# A nanobody at the asparagine loop of an adhesin-like protein

An asparagine in a surface loop marks this site on an adhesin-like protein. Its side-chain amide can both give and accept hydrogen bonds, and the starting binder, a 112-residue nanobody, gathers polar and aromatic side chains around it. Every structure and outcome described here is computed rather than measured.

Target, possibly one domain of the full protein: MENTEINYGSGILINVSGNTGEWGRSGSNGGDLSFTSVNQVLSGNIYVDSISTAVLKLSSTRISSAINPSNTAGSISLSLSGDSTWSLTGNSYLTTFSDDDTTLSNIQSNGYNIYYKSSANSWLNGATIALNGGGKLIPY

Starting nanobody: EVQLVESGGGLVQAGGSLRLSCVASGIISSLNIMAWYRQPPGNERDWVATIFSDGTNYADSVKGRFTVSRDNAKNTLYLQMNSLEPEDTATYYCWDNYRRIWGQGTLVTVSS

A model of the two together, with the target as the first chain:
């Protein structure tokens, strides 16, 4: 997709579920989403149910989102290119997290935290790291 | 090109109130995320509050005393500051998250 702002009036960008997925997914025993974004402006939260997975790869993309804010996902992975940005709209829970900008300066936390599964993210060494905007990247 | 201009700062005694304004020179989408930060003298810029399309979040140090709001028809963000304390002394900055731009700042001095 080109440089386009996407806004789905409901506040939900992606919802992955085992029966039917809104926007980009369906499945009988669990939804599995592989989502790649290039040069997009995205807004809305991302929900993944406990029997579903999502892999999000964002390049040159600005996203305003709470990702898996209810901590329900079977698995959810996020990869950010260094020129992508993430502005949090709520606490977010990730299985695997990578950011080409290892300083994490491309994340604006707005007072919210990102929780990452420490066993899946050895590059973070189980650290708690302050984010711009008052929030933290926290192992769980 | 959008610019942000803060106003409303000044000298106020502890326990007093001030209302800060941040006026954008261009149209701000109602879906845009806007924030207030402050920089105390000799310190780093600290997050104060963020306003989303349908919600707000505040730093613990200002909860219950400060209220962020906006008037999209006027392209203006507000910060109502009540029960001011000397520790609130800082230059206050407006932040447009979508454009990643700062205003010039407005100084608030709270005397005891």
């Amino acid at each position: 997709m080109e440089n386009t702002e996407i806004n789905y009036g409901s506040g939900i960008l992606i919802n992955v579920s085992g029966n039917t997925g809104e926007w980009g997914r369906s499945g009988s025993n669990g939804g599995d989403l592989s989502f790649t974004s290039v040069n997009q402006v995205l807004s809305g939260n991302i929900y993944v149910d406990s029997i579903s997975t999502a892999v999000l790869k964002l390049s040159s993309t600005r996203i305003s989102s709470a990702i898996n804010p209810s901590n329900t996902a079977g698995s959810i992975s996020l990869s950010l290119s260094g020129d992508s940005t993430w502005s949090l709209t709520g606490n977010s829970y990730l299985t695997t997290f990578s950011d080409d900008d290892t300083t994490l300066s491309n994340i604006q936390s707005n007072g919210y935290n990102i929780y990452y599964k420490s066993s899946a993210n050895s590059w973070l060494n189980g650290a708690t790291i302050a984010l711009n905007g008052g929030g933290k990247l926290i192992p769980y | 090109e959008v610019q942000l201009v803060e106003s409303g700062g000044g000298l106020v005694q502890a326990g007093g109130s001030l209302r800060l304004s941040c006026v954008a020179s261009g149209i701000i989408s109602s879906l845009n995320i806007m924030a207030w930060y402050r920089q105390p003298p000799g310190n780093e810029r600290d997050w104060v509050a963020t306003i989303f399309s349908d919600g707000t979040n505040y730093a613990d140090s200002v909860k219950g005393r400060f209220t962020v709001s906006r008037d999209n028809a006027k392209n203006t963000l507000y910060l109502q500051m009540n029960s001011l304390e000397p520790e609130d002394t800082a230059t206050y900055y407006c932040w447009d998250n979508y454009r990643r731009i700062w205003g010039q700042g407005t100084l608030v001095t709270v005397s005891s």

Numbering runs sequentially along each chain, without an antibody scheme. The asparagine is target N110, followed by G111 and Y112. The site also includes loop residues T89, Q108 and G133 and strand residues R62, S64 and S87. In the binder's framework, Y37 hydrogen-bonds to target Q108, while W47 lies over N110, G111 and G133.

Each round alters the incumbent, the best design so far, and is compared with it. Replaced residues always belong to the binder, and the residues they touch belong to the target. Replacements come in pairs, so neither partner can be assigned an outcome alone.

## Round 1: T50F+Y98I

T50 in CDR2 rests against target N110 and hydrogen-bonds to it, while Y98 in CDR3 lies against V41. The modelled interaction gets much weaker, and the variant cannot be placed reliably on the target. Phenylalanine brings a large ring and no hydroxyl to a polar contact, a plausible cause, though the loss of the tyrosine may also matter.

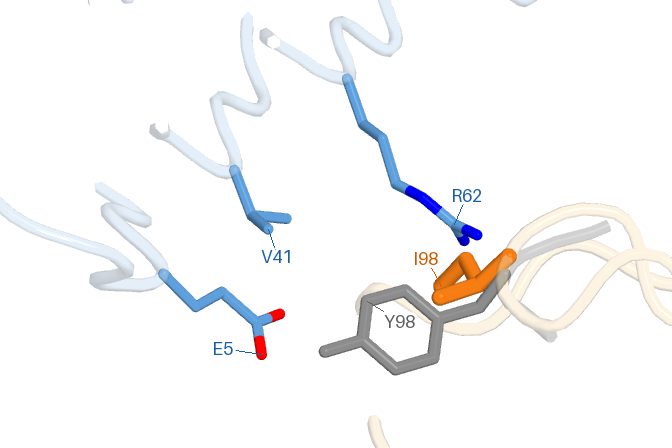
Y98I, overlaid on the earlier pose near target E5, V41 and R62, with the old side chain gray, the new one orange and target residues blue. In every panel, a dashed line is a polar contact in that particular model; the text counts only contacts that most of the models share.

## Round 2: F52I+Y98V

The ring of F52 in CDR2 covers target T89, N110 and Y112, and Y98 still meets V41. The calculation strongly disfavors the pair, leaving the binding geometry uncertain. Both replacements trade an aromatic ring for a shorter, β-branched side chain, which may be unable to reach the same surfaces.

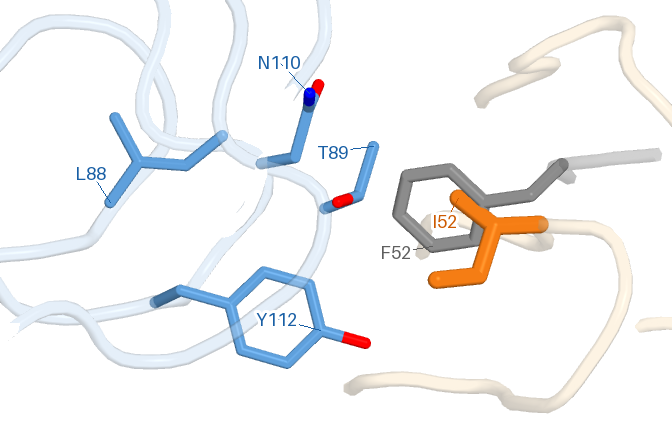
F52I beside target L88, T89, N110 and Y112.

## Round 3: T50S+R100P

T50 supplies a hydrogen bond to target N110, whereas R100 in CDR3 only grazes T85 and S105. This variant is superior by the score and becomes the incumbent. S50 keeps both the bond and the close fit against N110, so the threonine methyl appears dispensable. P100 makes no lasting contact, and binder Y98 loses its contact with V41. The contacts do not explain the gain, though proline might stiffen CDR3.

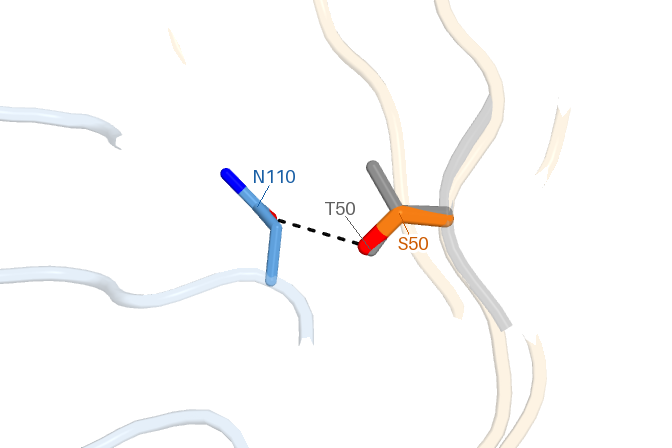
T50S next to target N110.

## Round 4: I33Q+S50Q

I33 in CDR1 lightly brushes target S64, S87, T89 and N110, and S50 now holds the hydrogen bond to N110. With glutamine at both positions, the predicted interaction is far weaker and no dependable complex emerges. Glutamine can form hydrogen bonds, but its amide probably reaches too far to stand in for the serine hydroxyl. Position 33 also loses its nonpolar character.

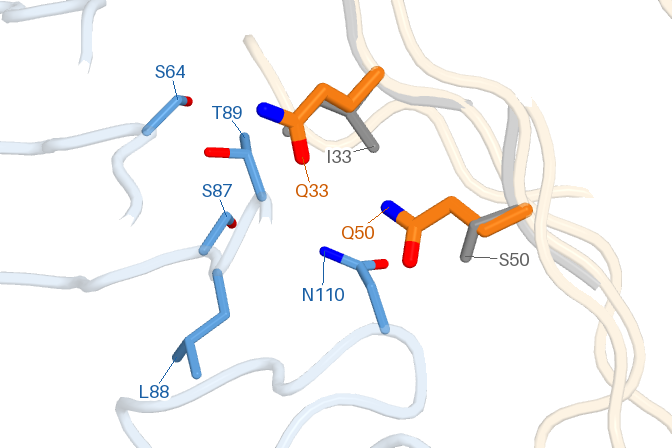
I33Q+S50Q, overlaid on the earlier pose with target S64, S87, L88, T89 and N110.

## Round 5: I33S+W95S

I33 sits loosely between the target's strand serines and N110, while W95 in CDR3 leans on Q108. The result is markedly inferior by the score, with no trustworthy placement. Two serines remove a good deal of nonpolar surface, likely leaving gaps at the interface or among the binder's own side chains.

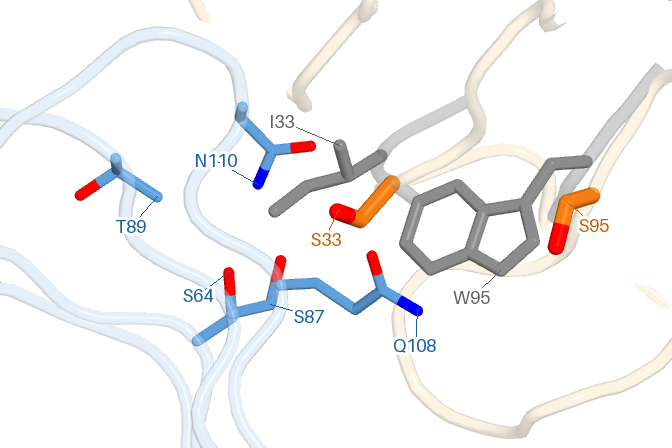
I33S+W95S with target S64, S87, T89, Q108 and N110.

## Round 6: N57I+R99N

N57 in CDR2 hydrogen-bonds to the backbone of target N110 and lies against Y112. R99 in CDR3 has no persistent partner. The pair is heavily disfavored by the calculation, and the nanobody's position becomes uncertain. An isoleucine side chain cannot make the bond to the target backbone, which makes N57I the likelier cause.

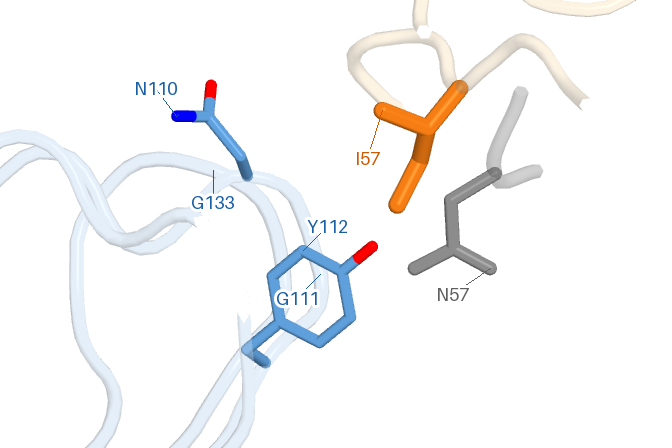
N57I near target N110, G111, Y112 and G133.

## Round 7: I33Y+R99Y

I33 makes only glancing contacts around target S87 and T89, and R99 makes none that last. The modelled interaction weakens sharply, and no reliable arrangement is found. Light contact need not mean spare room: a tyrosine ring at 33 may crowd the target, although the second tyrosine could contribute.

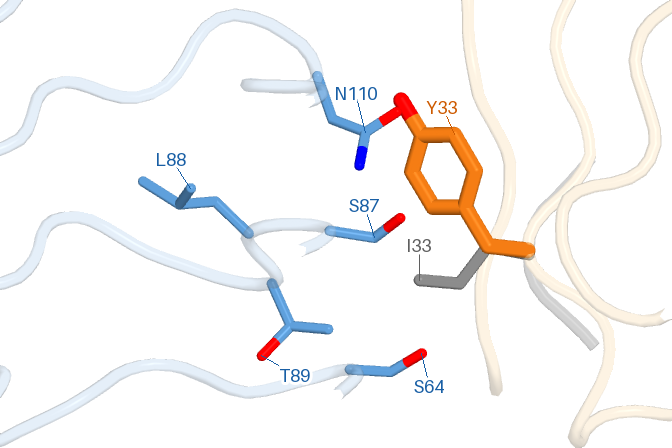
I33Y, overlaid on the earlier pose among target S64, S87, L88, T89 and N110.

## Round 8: N32D+R99Q

Neither N32 in CDR1 nor R99 engages the target consistently. The calculation favors this variant, which takes over as the incumbent. D32 still has no regular partner, while Q99 just reaches target R62. Together the replacements make the binder more negative, so reduced repulsion near that arginine is a possible reason. The slim change in contacts explains little by itself.

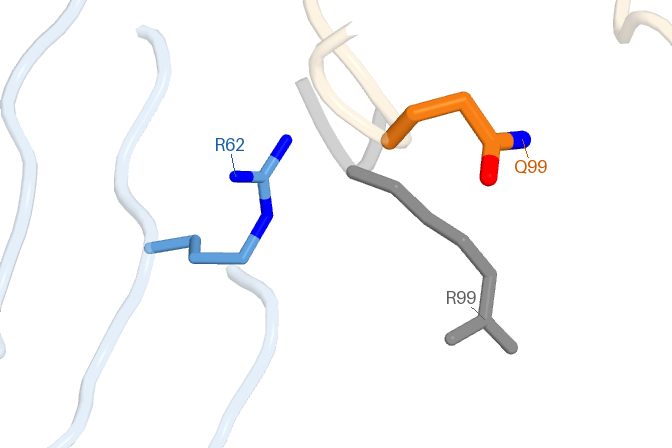
R99Q beside target R62.

## Round 9: L31S+F52M

L31 in CDR1, which met target N7 in the starting design, has no stable contact by now. F52 spans T89, N110 and Y112. The modelled interaction gets stronger, and both replacements join the incumbent. M52 retains T89 and Y112 but gives up N110, and S31 remains without a partner. Elsewhere, binder D32 gains a hydrogen bond to target S64. Flexible methionine may fit this surface better than a rigid ring, or S31 may let CDR1 settle closer.

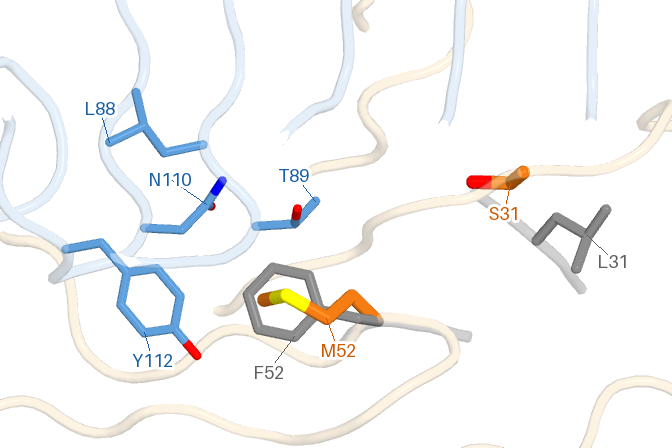
F52M+L31S with target L88, T89, N110 and Y112.

## Round 10: I33V+Q99Y

I33 now skims target L88 as well as S64, S87, T89 and N110, and Q99 grazes R62. By the score, the variant is far inferior. V33 keeps those light contacts except L88, and Y99 hydrogen-bonds to R62 through a backbone atom, but binder N97 loses its hydrogen bond to S87. The shorter side chain at 33 or the ring at 99 may shift CDR3, trading a useful bond for a less useful one.

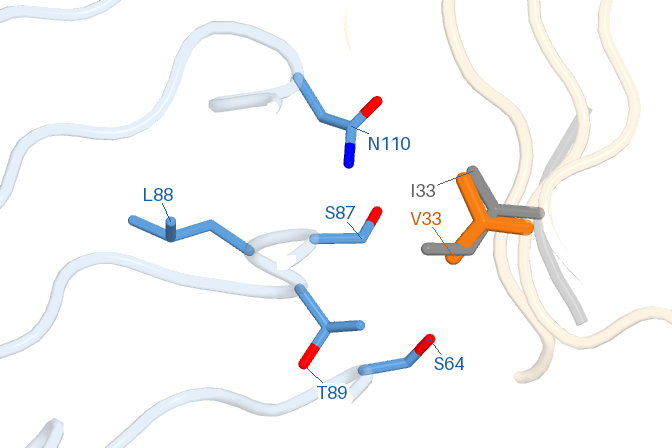
I33V among target S64, S87, L88, T89 and N110.

## Round 11: S50D+N97R

S50 hydrogen-bonds to target N110, and N97 in CDR3 to both S64 and S87. The calculation disfavors the pair by a wide margin and cannot settle on a binding mode. Each replacement puts a charge where a compact neutral group fits. Aspartate may be costly to strip of water, and arginine is probably too long to bridge the serines.

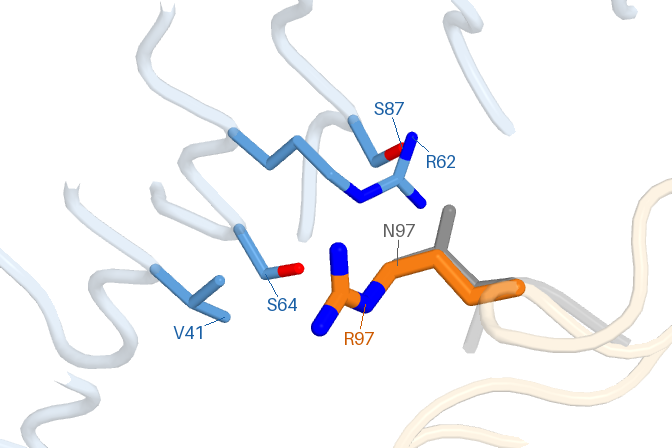
N97R, overlaid on the earlier pose near target V41, R62, S64 and S87.

## Round 12: I33H+M52P

I33 lightly touches the patch around target S87 and T89, while M52 rests on T89 and Y112. A much weaker modelled interaction follows, without a credible docking geometry. Proline lacks methionine's reach and may distort CDR2, and histidine puts a polar ring in place of a branched hydrocarbon.

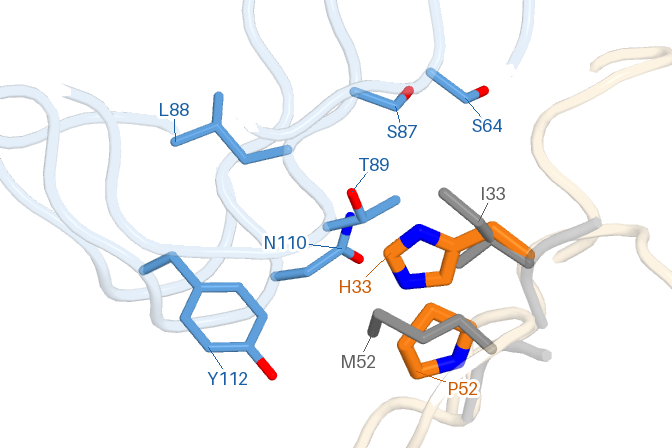
I33H+M52P, overlaid on the earlier pose with target S64, S87, L88, T89, N110 and Y112.

## Round 13: I33A+S50Y

I33 and S50 both border target N110, the first loosely and the second through a hydrogen bond. This combination is greatly inferior by the score, and its placement is unresolved. Tyrosine keeps a hydroxyl but likely carries it well beyond N110, and the room freed by alanine does not appear to compensate.

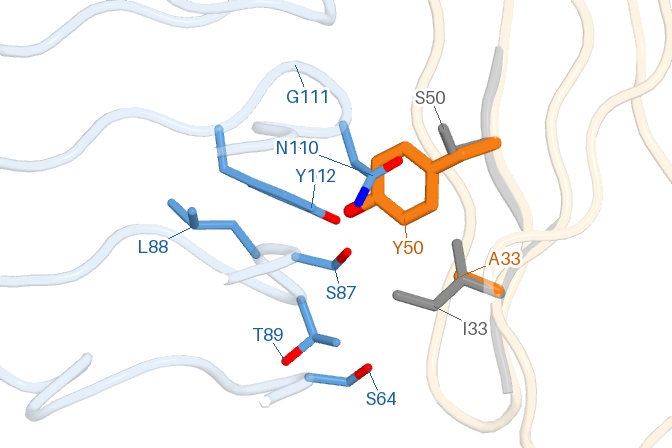
S50Y+I33A, overlaid on the earlier pose with target S64, S87, L88, T89, N110, G111 and Y112.

## Round 14: D32S+N57G

D32 hydrogen-bonds to target S64, while N57 bonds to the N110 backbone and meets Y112. The predicted interaction becomes far weaker, with no well-defined complex. Glycine removes the side chain responsible for the contacts at 57, and serine at 32 may be too short to reach S64.

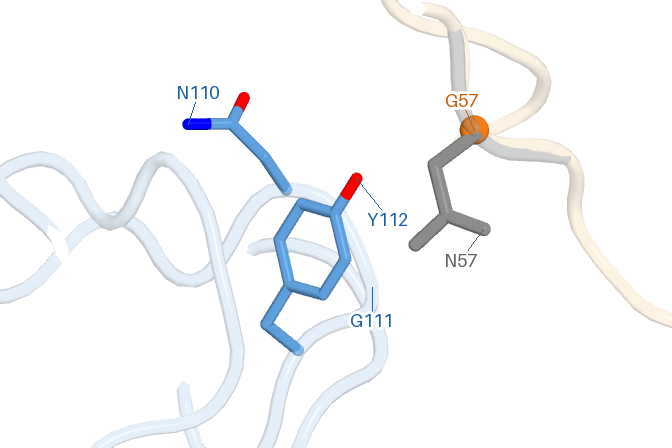
N57G, overlaid on the earlier pose beside target N110, G111 and Y112.

## Round 15: S50N+Y98W

S50 sits against target N110, hydrogen-bonded to it, and Y98 by now only brushes R62. The variant is strongly disfavored by the calculation and has no reliable orientation. Even asparagine may be too large for position 50. Tryptophan's extra bulk could also disturb CDR3 next to binder N97.

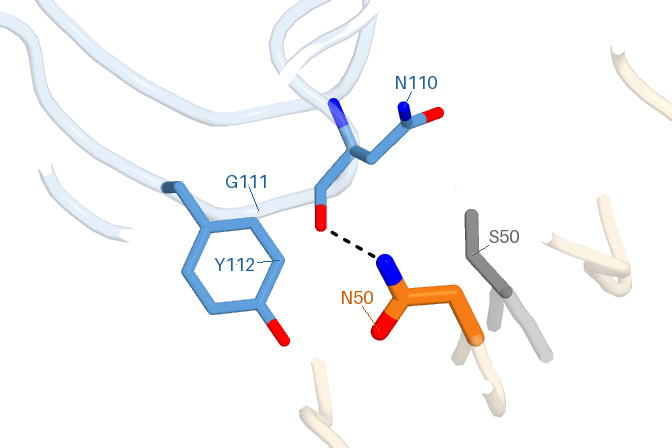
S50N near target N110, G111 and Y112.

## Round 16: S30I+S50R

S30 in CDR1 has no sustained contact, whereas S50 remains bonded to target N110. The modelled interaction is again much weaker, and the complex is poorly defined. A long, charged arginine probably cannot fit where the small hydroxyl sits, though an effect of I30 on CDR1 cannot be excluded.

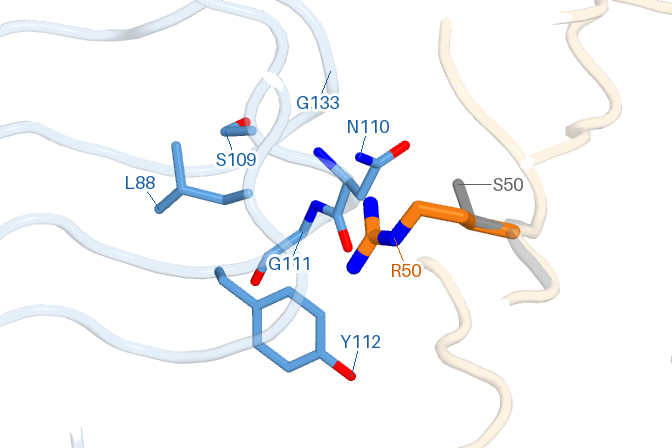
S50R, overlaid on the earlier pose with target L88, S109, N110, G111, Y112 and G133.

## The resulting design

The best design overall comes from round 9 and carries L31S+N32D+T50S+F52M+R99Q+R100P. It is far superior to the start by the score, and its interface is predicted with confidence.

Final nanobody: EVQLVESGGGLVQAGGSLRLSCVASGIISSSDIMAWYRQPPGNERDWVASIMSDGTNYADSVKGRFTVSRDNAKNTLYLQMNSLEPEDTATYYCWDNYQPIWGQGTLVTVSS

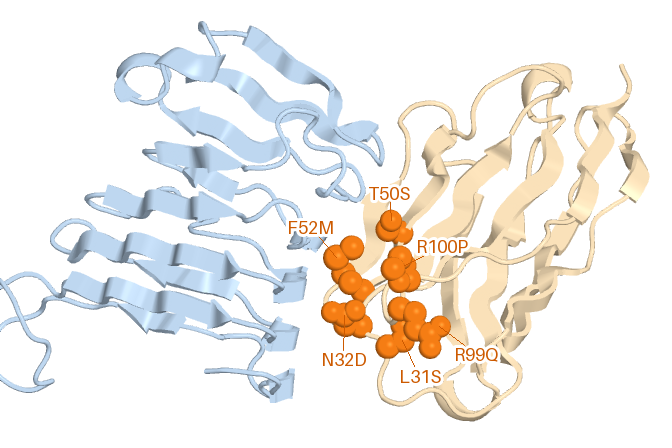
The whole final complex, with the target pale blue, the binder pale orange and side chains that differ from the start as orange spheres.

## What this target wants

Around target N110, the predictions favor a small hydroxyl side chain at binder position 50, serine or threonine, and an asparagine at 57 that bonds to the loop backbone. Position 52 suits a nonpolar side chain with enough reach for T89 and Y112, with methionine in the best design and phenylalanine also accommodated. Binder W47 covers N110, G111 and G133, while Y37 and W95 engage Q108. Y37 and W47 are never varied, so their importance is inferred from contacts alone.

On the strands, the favored partners are compact and polar: binder D32 for target S64, and N97 for S64 and S87. Neutral glutamine at 99 suits the neighborhood of target R62. Binder I33 and Y98 are worth keeping despite their faint contacts, since every variant that replaces either is disfavored.

The calculations argue against large or charged residues at 50, short branched residues or proline at 52, loss of the amide at 57, arginine at 97 and tyrosine at 99. Because all these preferences come from paired replacements, the firmest are those that recur with different partners, at positions 33 and 50.